# Editing a nanobody against a Gp49 family protein

The surface this nanobody covers, on a Gp49 family protein from Slackia exigua, is made of two helices and a neighbouring stretch of strand. It mixes acidic and basic side chains with nonpolar patches and exposed backbone. Every structure and binding effect described here comes from computational prediction, and none has been measured.

Target sequence: MTAPHKIPESAIDEIIARSAIHAWKEYDSCTVVTMRLPNGYVLVESSGCIDPAEYDHDLGVETCMKALKRRVWQLEGYRGKQAFHDAQEAEDA

Starting nanobody: EVQLVESGGGLVQPGGSLRLSCAASGFSLDFYIMSWVRQAPGKGLEWVAVISSGGSIIDYVDSVKGRFTISRDNAKKSLYLQMNSLRAEDTAVYYCARSLNGENLRSLDFDVRGQGTLVTVSS

Modelled complex:
């Protein structure tokens, strides 16, 4: 099966859905989210506020998860590009 | 602030149907794994069904397969459980629950759980 030329969002969502994810509040003003992908790769994001009284944990988690999804998408994009390159090398050999 | 509120429970005869709803407030469902769990009278908590954040992964405990259907509508911040062909052993308080962690989709380790809705199946 050749690498797809287009990565569907559902593929990214599935990777995230199977990942170990932990989120917590740090230093009264910052949400930290860690994600270990199914293959063991680890990502970390954080999101903080200036005034601790305005801290919103669930907004912080959402902000971090959006960033993490973008990073997973980048990783899959790189993998897909490499697979395409490898297939062209084999075809040309 | 963060809440899950279940509804749709009630008394129903064996063979009947109910549709449970779970309304989320204070957060977006977009990144959460959502589950239904139940607790029968005098029993421990039992995992019933799970649906991944994008809806692509769905699983059920064997005793409800083919009879129950989990679904979600992230835009409406809602989770649903359609329960058909109900049996006396389905009598329980049903809870919806959220989790970020996807390592074990059948886990009972949740960060938020609702107050529950009672389903009684009795002739």
């Amino acid at each position: 099966m050749t690498a797809p030329h287009k990565i569907p969002e559902s593929a990214i969502d599935e990777i995230i859905a199977r990942s170990a994810i932990h989120a917590w509040k740090e230093y009264d003003s910052c949400t930290v989210v860690t994600m270990r992908l199914p293959n063991g790769y680890v990502l970390v994001e954080s999101s903080g506020c200036i005034d601790p009284a305005e801290y919103d944990h669930d907004l912080g988690v959402e902000t971090c998860m959006k960033a993490l999804k973008r990073r997973v998408w980048q990783l899959e994009g790189y993998r897909g590009k490499q697979a395409f390159h490898d297939a062209q090398e084999a075809e040309d050999a | 602030e963060v809440q899950l509120v279940e509804s749709g429970g009630g008394l129903v005869q064996p063979g009947g149907s109910l549709r449970l709803s779970c309304a989320a407030s204070g957060f977006s469902l977009d990144f959460y794994i959502m589950s239904w769990v139940r607790q029968a009278p005098g029993k421990g908590l039992e995992w019933v069904a799970v649906i991944s954040s994008g809806g692509s992964i769905i699983d059920y405990v064997d005793s409800v397969k083919g009879r129950f259907t989990i679904s979600r509508d992230n835009a409406k911040k809602s989770l649903y459980l359609q329960m058909n062909s109900l049996r006396a052993e389905d009598t329980a308080v049903y809870y919806c629950a959220r989790s970020l962690n996807g390592e074990n989709l059948r886990s009972l380790d949740f960060d938020v759980r609702g107050q529950g809705t009672l389903v009684t199946v009795s002739s």

Numbering runs sequentially along each chain and follows no antibody scheme. At the start, the binder's framework residue V2 and CDR1 residue F27 rest against target D58, while F31 lies further along the same helix. In CDR2, I57 meets target E14 and R18 on the other helix. CDR3 supplies two salt bridges, from R98 to target D58 and from E103 to target R36, with further contacts through L100 and G102. Each variant is compared with the baseline, meaning the best design so far.

## 1. L100->W

The L100->W variant shows far poorer predicted binding. In the baseline, this CDR3 leucine sits against target I21 and M65, bridging nonpolar side chains from the strand and a helix. With tryptophan, the nanobody can no longer be placed reliably on the target. The likely reason is shape: the rigid indole ring is hydrophobic too, but needs much more room. L100 stays.

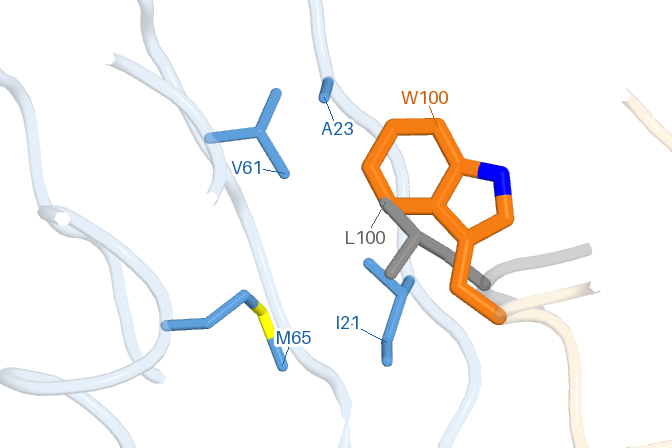
L100->W is shown with the old side chain in gray, the new one in orange, and target I21, A23, V61 and M65 in blue. These views use one predicted model apiece and draw its polar contacts as dashes; the description keeps to bonds found in a majority of the models.

## 2. S52->F/N101->V

Carrying S52->F/N101->V, the modelled complex appears much less stable than the baseline. S52 in CDR2 only grazes target A17, and N101 in CDR3 lies loosely along target S19 to H22. The variant has no dependable binding position. A bulky ring could crowd the helix, or a branched valine could disturb CDR3, but the two effects cannot be separated. Neither edit is kept.

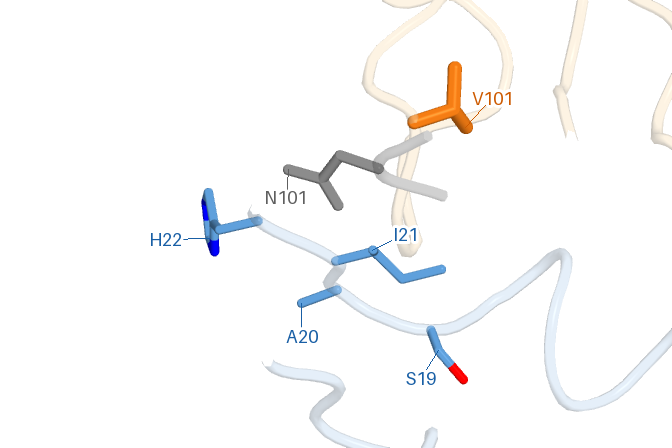
N101->V is shown near target S19, A20, I21 and H22, with the variant laid onto the earlier design's pose.

## 3. G102->D

For the G102->D variant, the predicted result is a large loss of binding relative to the baseline. G102 in CDR3 makes a backbone-to-backbone hydrogen bond with target S19, which requires the chains to approach closely. With aspartate, no convincing complex emerges. Glycine probably suits this spot because it has no side chain to accommodate and allows unusual backbone angles. It is retained.

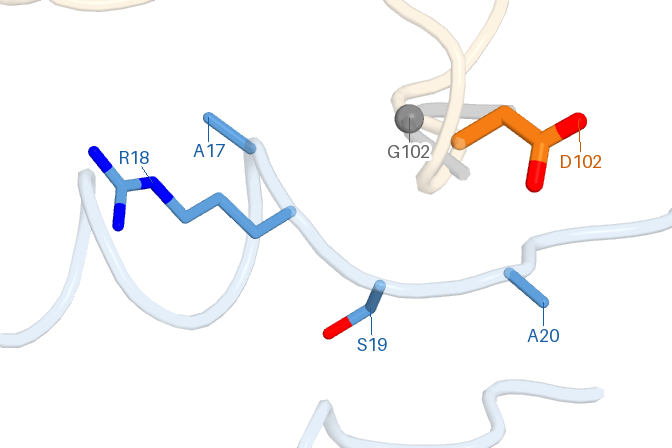
G102->D is shown beside target A17, R18, S19 and A20, with the variant superimposed on the earlier design's pose.

## 4. F31->L/G102->P

The F31->L/G102->P variant shows much weaker computed binding. Binder F31 ordinarily lies against target M65, K66 and K69, and G102 bonds to target S19, but the variant's placement is too uncertain to assign contacts. Proline restricts the backbone and lacks an amide hydrogen, making it a plausible cause, although the leucine may contribute. Both edits are dropped.

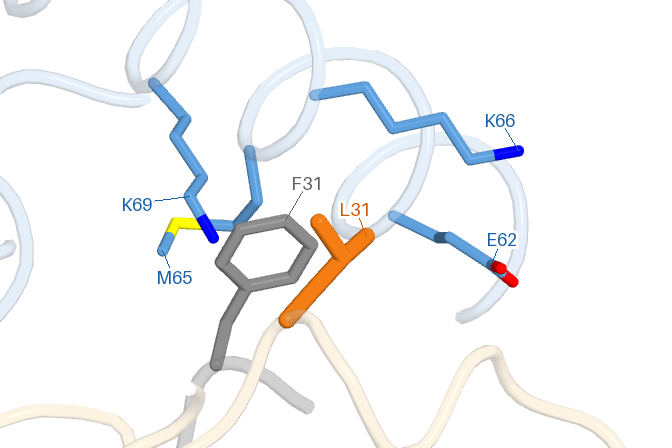
F31->L is shown with target E62, M65, K66 and K69.

## 5. S53->A

With S53->A, the predicted complex appears about as stable as the baseline. This CDR2 serine only brushes target D13, and alanine makes no lasting contact. The serine hydroxyl therefore seems to add little to the interface. With nothing gained, the baseline keeps S53.

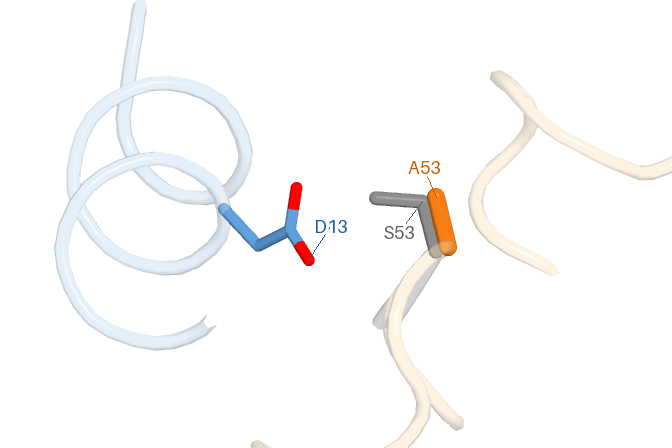
S53->A is shown next to target D13.

## 6. G54->D

For G54->D, the computed result is a loss of binding relative to the baseline. G54 in CDR2 has only fleeting contact with target D13, whereas aspartate presses against it. Elsewhere, binder L100 loses its contact with target M65. Bringing two negative side chains together is probably unfavorable and may shift the whole nanobody, so a new contact is not always a benefit. The edit is set aside.

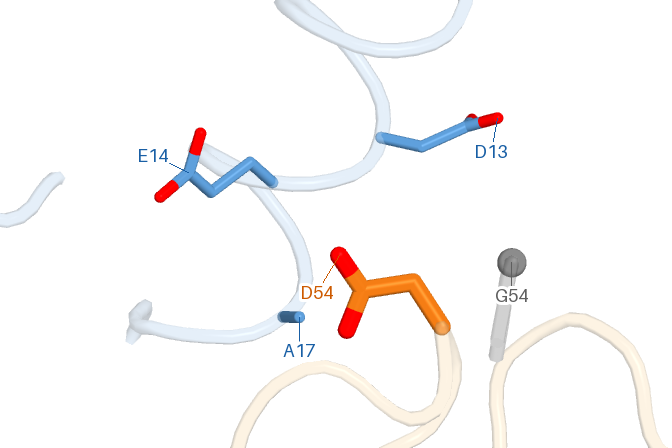
G54->D is shown with target D13, E14 and A17.

## 7. S53->Q

The S53->Q variant shows better predicted binding. Where the binder's serine hardly reaches target D13, glutamine settles against target A17. Its longer side chain can cover the alanine methyl group while leaving a polar end available to water. Since alanine at binder position 53 made little difference, added reach is a likelier explanation than removal of the hydroxyl. This variant becomes the baseline.

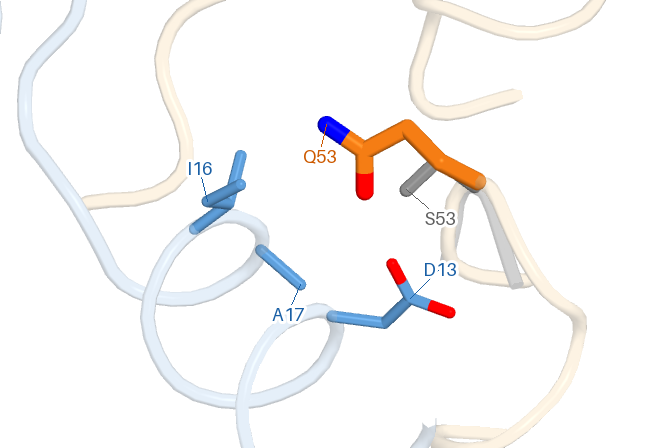
S53->Q is shown with target D13, I16 and A17.

## 8. N101->H

Carrying N101->H, the modelled complex appears far less stable than the new baseline. The CDR3 asparagine lightly touches target S19, A20 and I21, while histidine rests on A20. These contacts do not explain so large a loss. The ring may fit awkwardly between L100 and G102, two binder residues that engage the target. N101 stays.

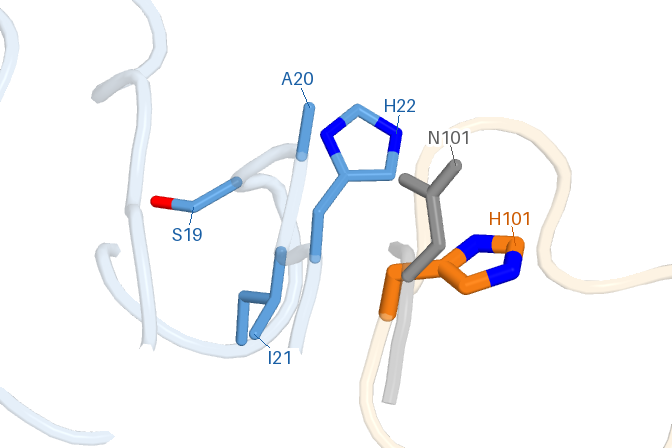
N101->H is shown along target S19, A20, I21 and H22.

## 9. N101->S

For N101->S, predicted binding is roughly at parity with the baseline. Serine replaces asparagine's loose association with closer contact to target A20 and I21, including a hydrogen bond to the I21 backbone. Binder E103 also gains a backbone hydrogen bond with target S19. New hydrogen bonds displace bonds to water, which may be why they bring no net advantage here. The edit is not carried forward.

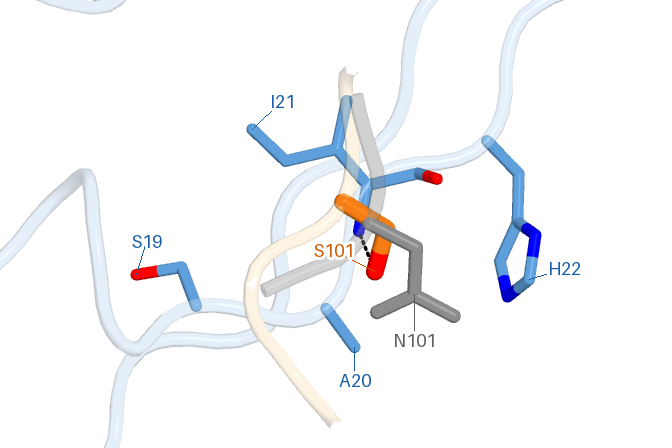
N101->S is shown along target S19, A20, I21 and H22.

## 10. F27->N/I33->L

The F27->N/I33->L variant shows improved binding in the prediction. Both positions lie in CDR1. In the current baseline, F27 no longer holds a steady contact, whereas asparagine sits against target D58. Leucine at position 33 rests on target A17, which isoleucine only skims, and binder S56 gains contact with target E14.

A small polar amide plausibly suits the charged surroundings of D58, and leucine's different branching may help it reach A17. Neither edit is tested alone, so the credit belongs to the pair. Both join Q53 in the baseline.

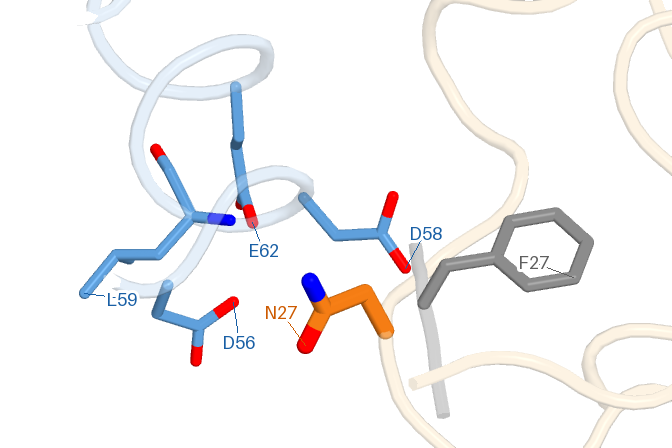
F27->N is shown with target D56, D58, L59 and E62.

## 11. F31->V

With F31->V, the computed complex appears more stable than the baseline. The smaller CDR1 side chain keeps contact with target E62 and M65 but gives up K66. Changes also appear in CDR2, where the S52 side chain and G54 backbone gain hydrogen bonds to target D13.

There are apparent costs: binder Q53 leaves target A17, binder S56 leaves target E14, and binder D30 comes near the like-charged target E62. Removing the ring may let the nanobody settle into a position whose bonds to D13 outweigh these. V31 enters the baseline.

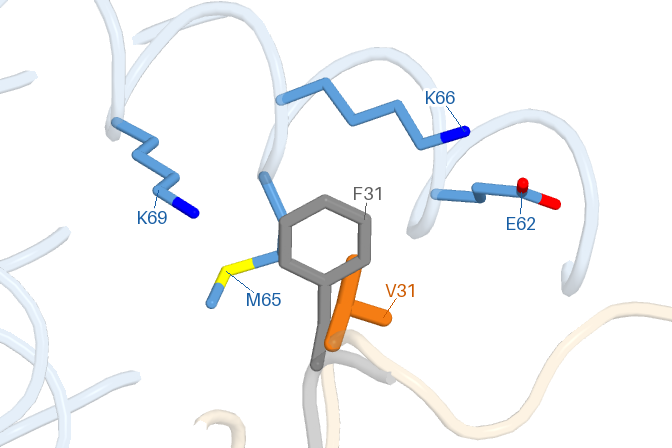
F31->V is shown with target E62, M65, K66 and K69.

## 12. Y32->V/S52->N

For Y32->V/S52->N, the prediction is a large loss of binding. Y32 in CDR1 lies against target V61, a contact the shorter valine does not maintain. Asparagine at binder position 52 touches target A17 instead of bonding to D13. The backbones of binder G54, G55 and S56 lose their bonds to D13 too, and S56 engages target E14. Both loops thus give up contacts, and either edit could drive the loss. Neither is kept.

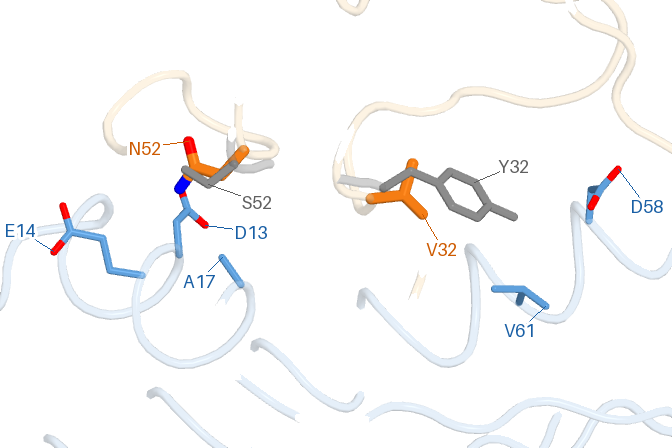
Y32->V/S52->N is shown with target D13, E14, A17, D58 and V61.

## 13. Y32->G/L105->I

The Y32->G/L105->I variant shows far poorer modelled binding. Glycine removes the ring that covers target V61, while L105 in CDR3 has only marginal contact with target A17 and R18 to begin with. No reliable arrangement of the complex is found. Losing the tyrosine is a reasonable suspect, but both variants that replace it carry a second edit, so its role remains an inference. The baseline stands.

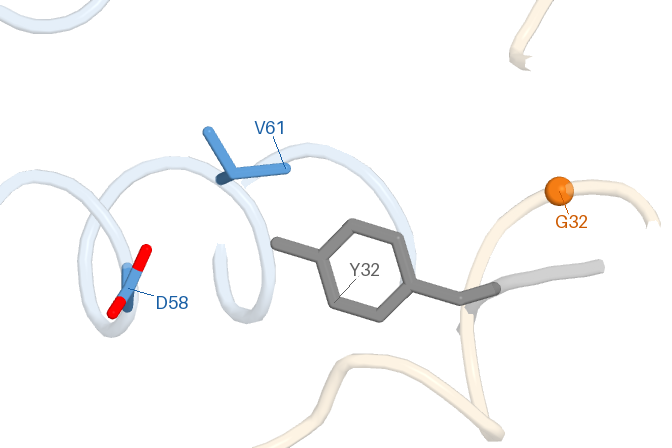
Y32->G is shown beside target D58 and V61.

## 14. N27->W/S52->D

Carrying N27->W/S52->D, the predicted complex appears much less stable than the baseline. Tryptophan at binder position 27 still touches target D58. Aspartate at position 52 trades the hydrogen bond to target D13 for contact with A17. Binder G54 and G55 also lose their bonds to D13, and S56 leaves target S10. A charged aspartate cannot donate serine's hydrogen bond and probably repels D13, though the tryptophan may share responsibility. Both edits are dropped.

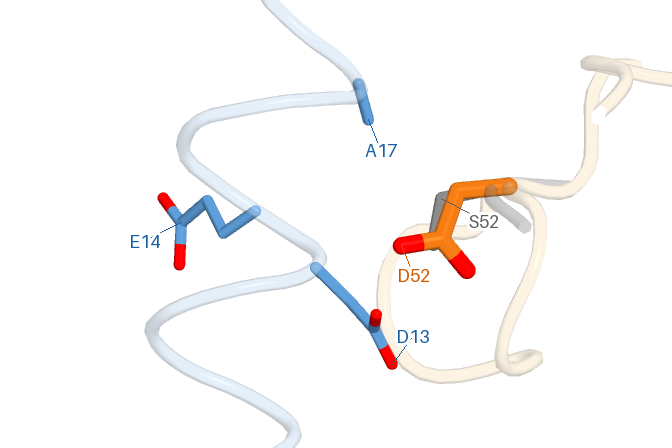
S52->D is shown with target D13, E14 and A17.

## 15. G55->R/I57->L

For G55->R/I57->L, computed binding is about level with the baseline. Arginine preserves the bond from binder position 55 to target D13, which comes from the backbone and so need not depend on the side chain. Leucine, like isoleucine, lies against target E14 and R18. CDR2 seems to tolerate this pair without benefiting, and the baseline is unchanged.

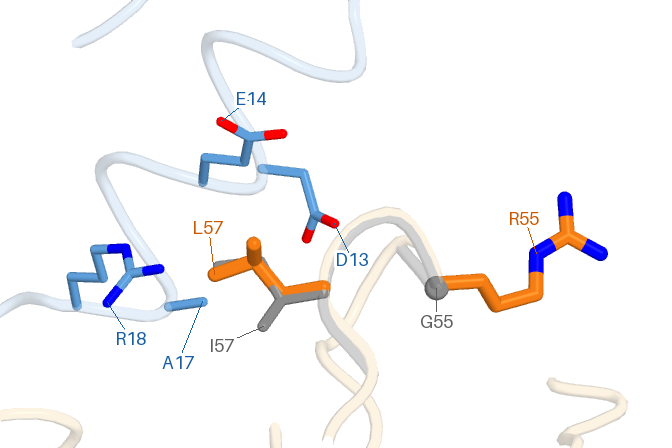
G55->R/I57->L is shown with target D13, E14, A17 and R18.

## 16. S52->V

The S52->V variant shows poorer predicted binding. Valine has no hydroxyl to offer target D13 and rests on A17 instead. Binder G54 and G55 lose their bonds to D13, S56 moves from target S10 to E14, and Q53 regains target A17. This single edit isolates position 52 and suggests that serine helps hold CDR2 around D13, in a way the replacement contacts do not make up for. S52 stays.

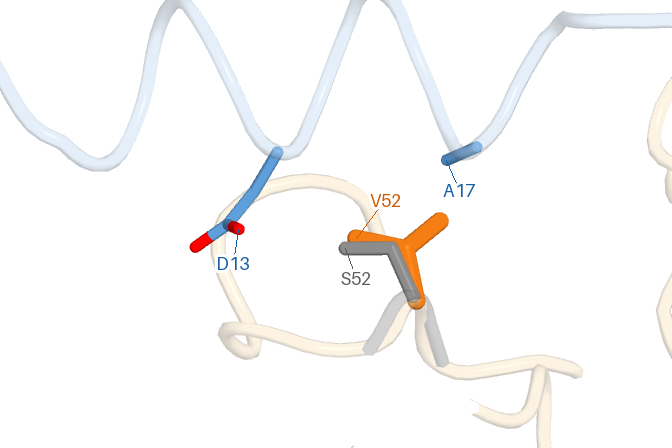
S52->V is shown beside target D13 and A17.

## What this target wants from a binder

The best design is variant 11, which carries F27->N/F31->V/I33->L/S53->Q. It is predicted to bind far better than the starting nanobody, and its interface is modelled with confidence.

Final nanobody: EVQLVESGGGLVQPGGSLRLSCAASGNSLDVYLMSWVRQAPGKGLEWVAVISQGGSIIDYVDSVKGRFTISRDNAKKSLYLQMNSLRAEDTAVYYCARSLNGENLRSLDFDVRGQGTLVTVSS

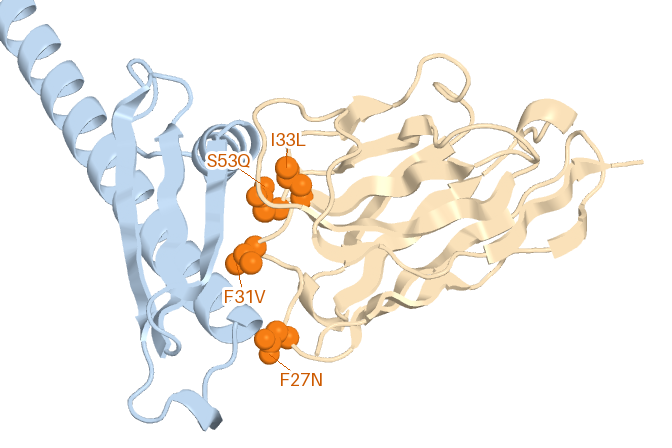
The whole final complex is shown with the target in pale blue, the binder in pale orange, and side chains that differ from the start as orange spheres.

The predictions favor a CDR2 that surrounds target D13 with hydrogen bond donors: the hydroxyls of S52 and S56 and the backbones of G54, G55 and S56. An aliphatic residue at binder position 57 covers target E14 and R18. Glutamine at 53 helps when introduced, although its contact with target A17 does not persist in the final design.

In CDR1, they favor compact valine over phenylalanine at 31, against target E62 and M65. N27 at target D58 and L33 at target A17 are supported as a pair, and Y32 on target V61 is probably worth preserving.

In CDR3, they favor leucine at 100 against target I21, V61 and M65, a small polar residue at 101, and glycine at 102 beside the backbone of target S19. The salt bridges from binder R98 and E103 to target D58 and R36 are present in both the starting and final designs, though no variant tests them.

The predictions argue against bulky rings at binder positions 100 and 101, replacing G102 or S52, and placing acidic side chains next to target D13.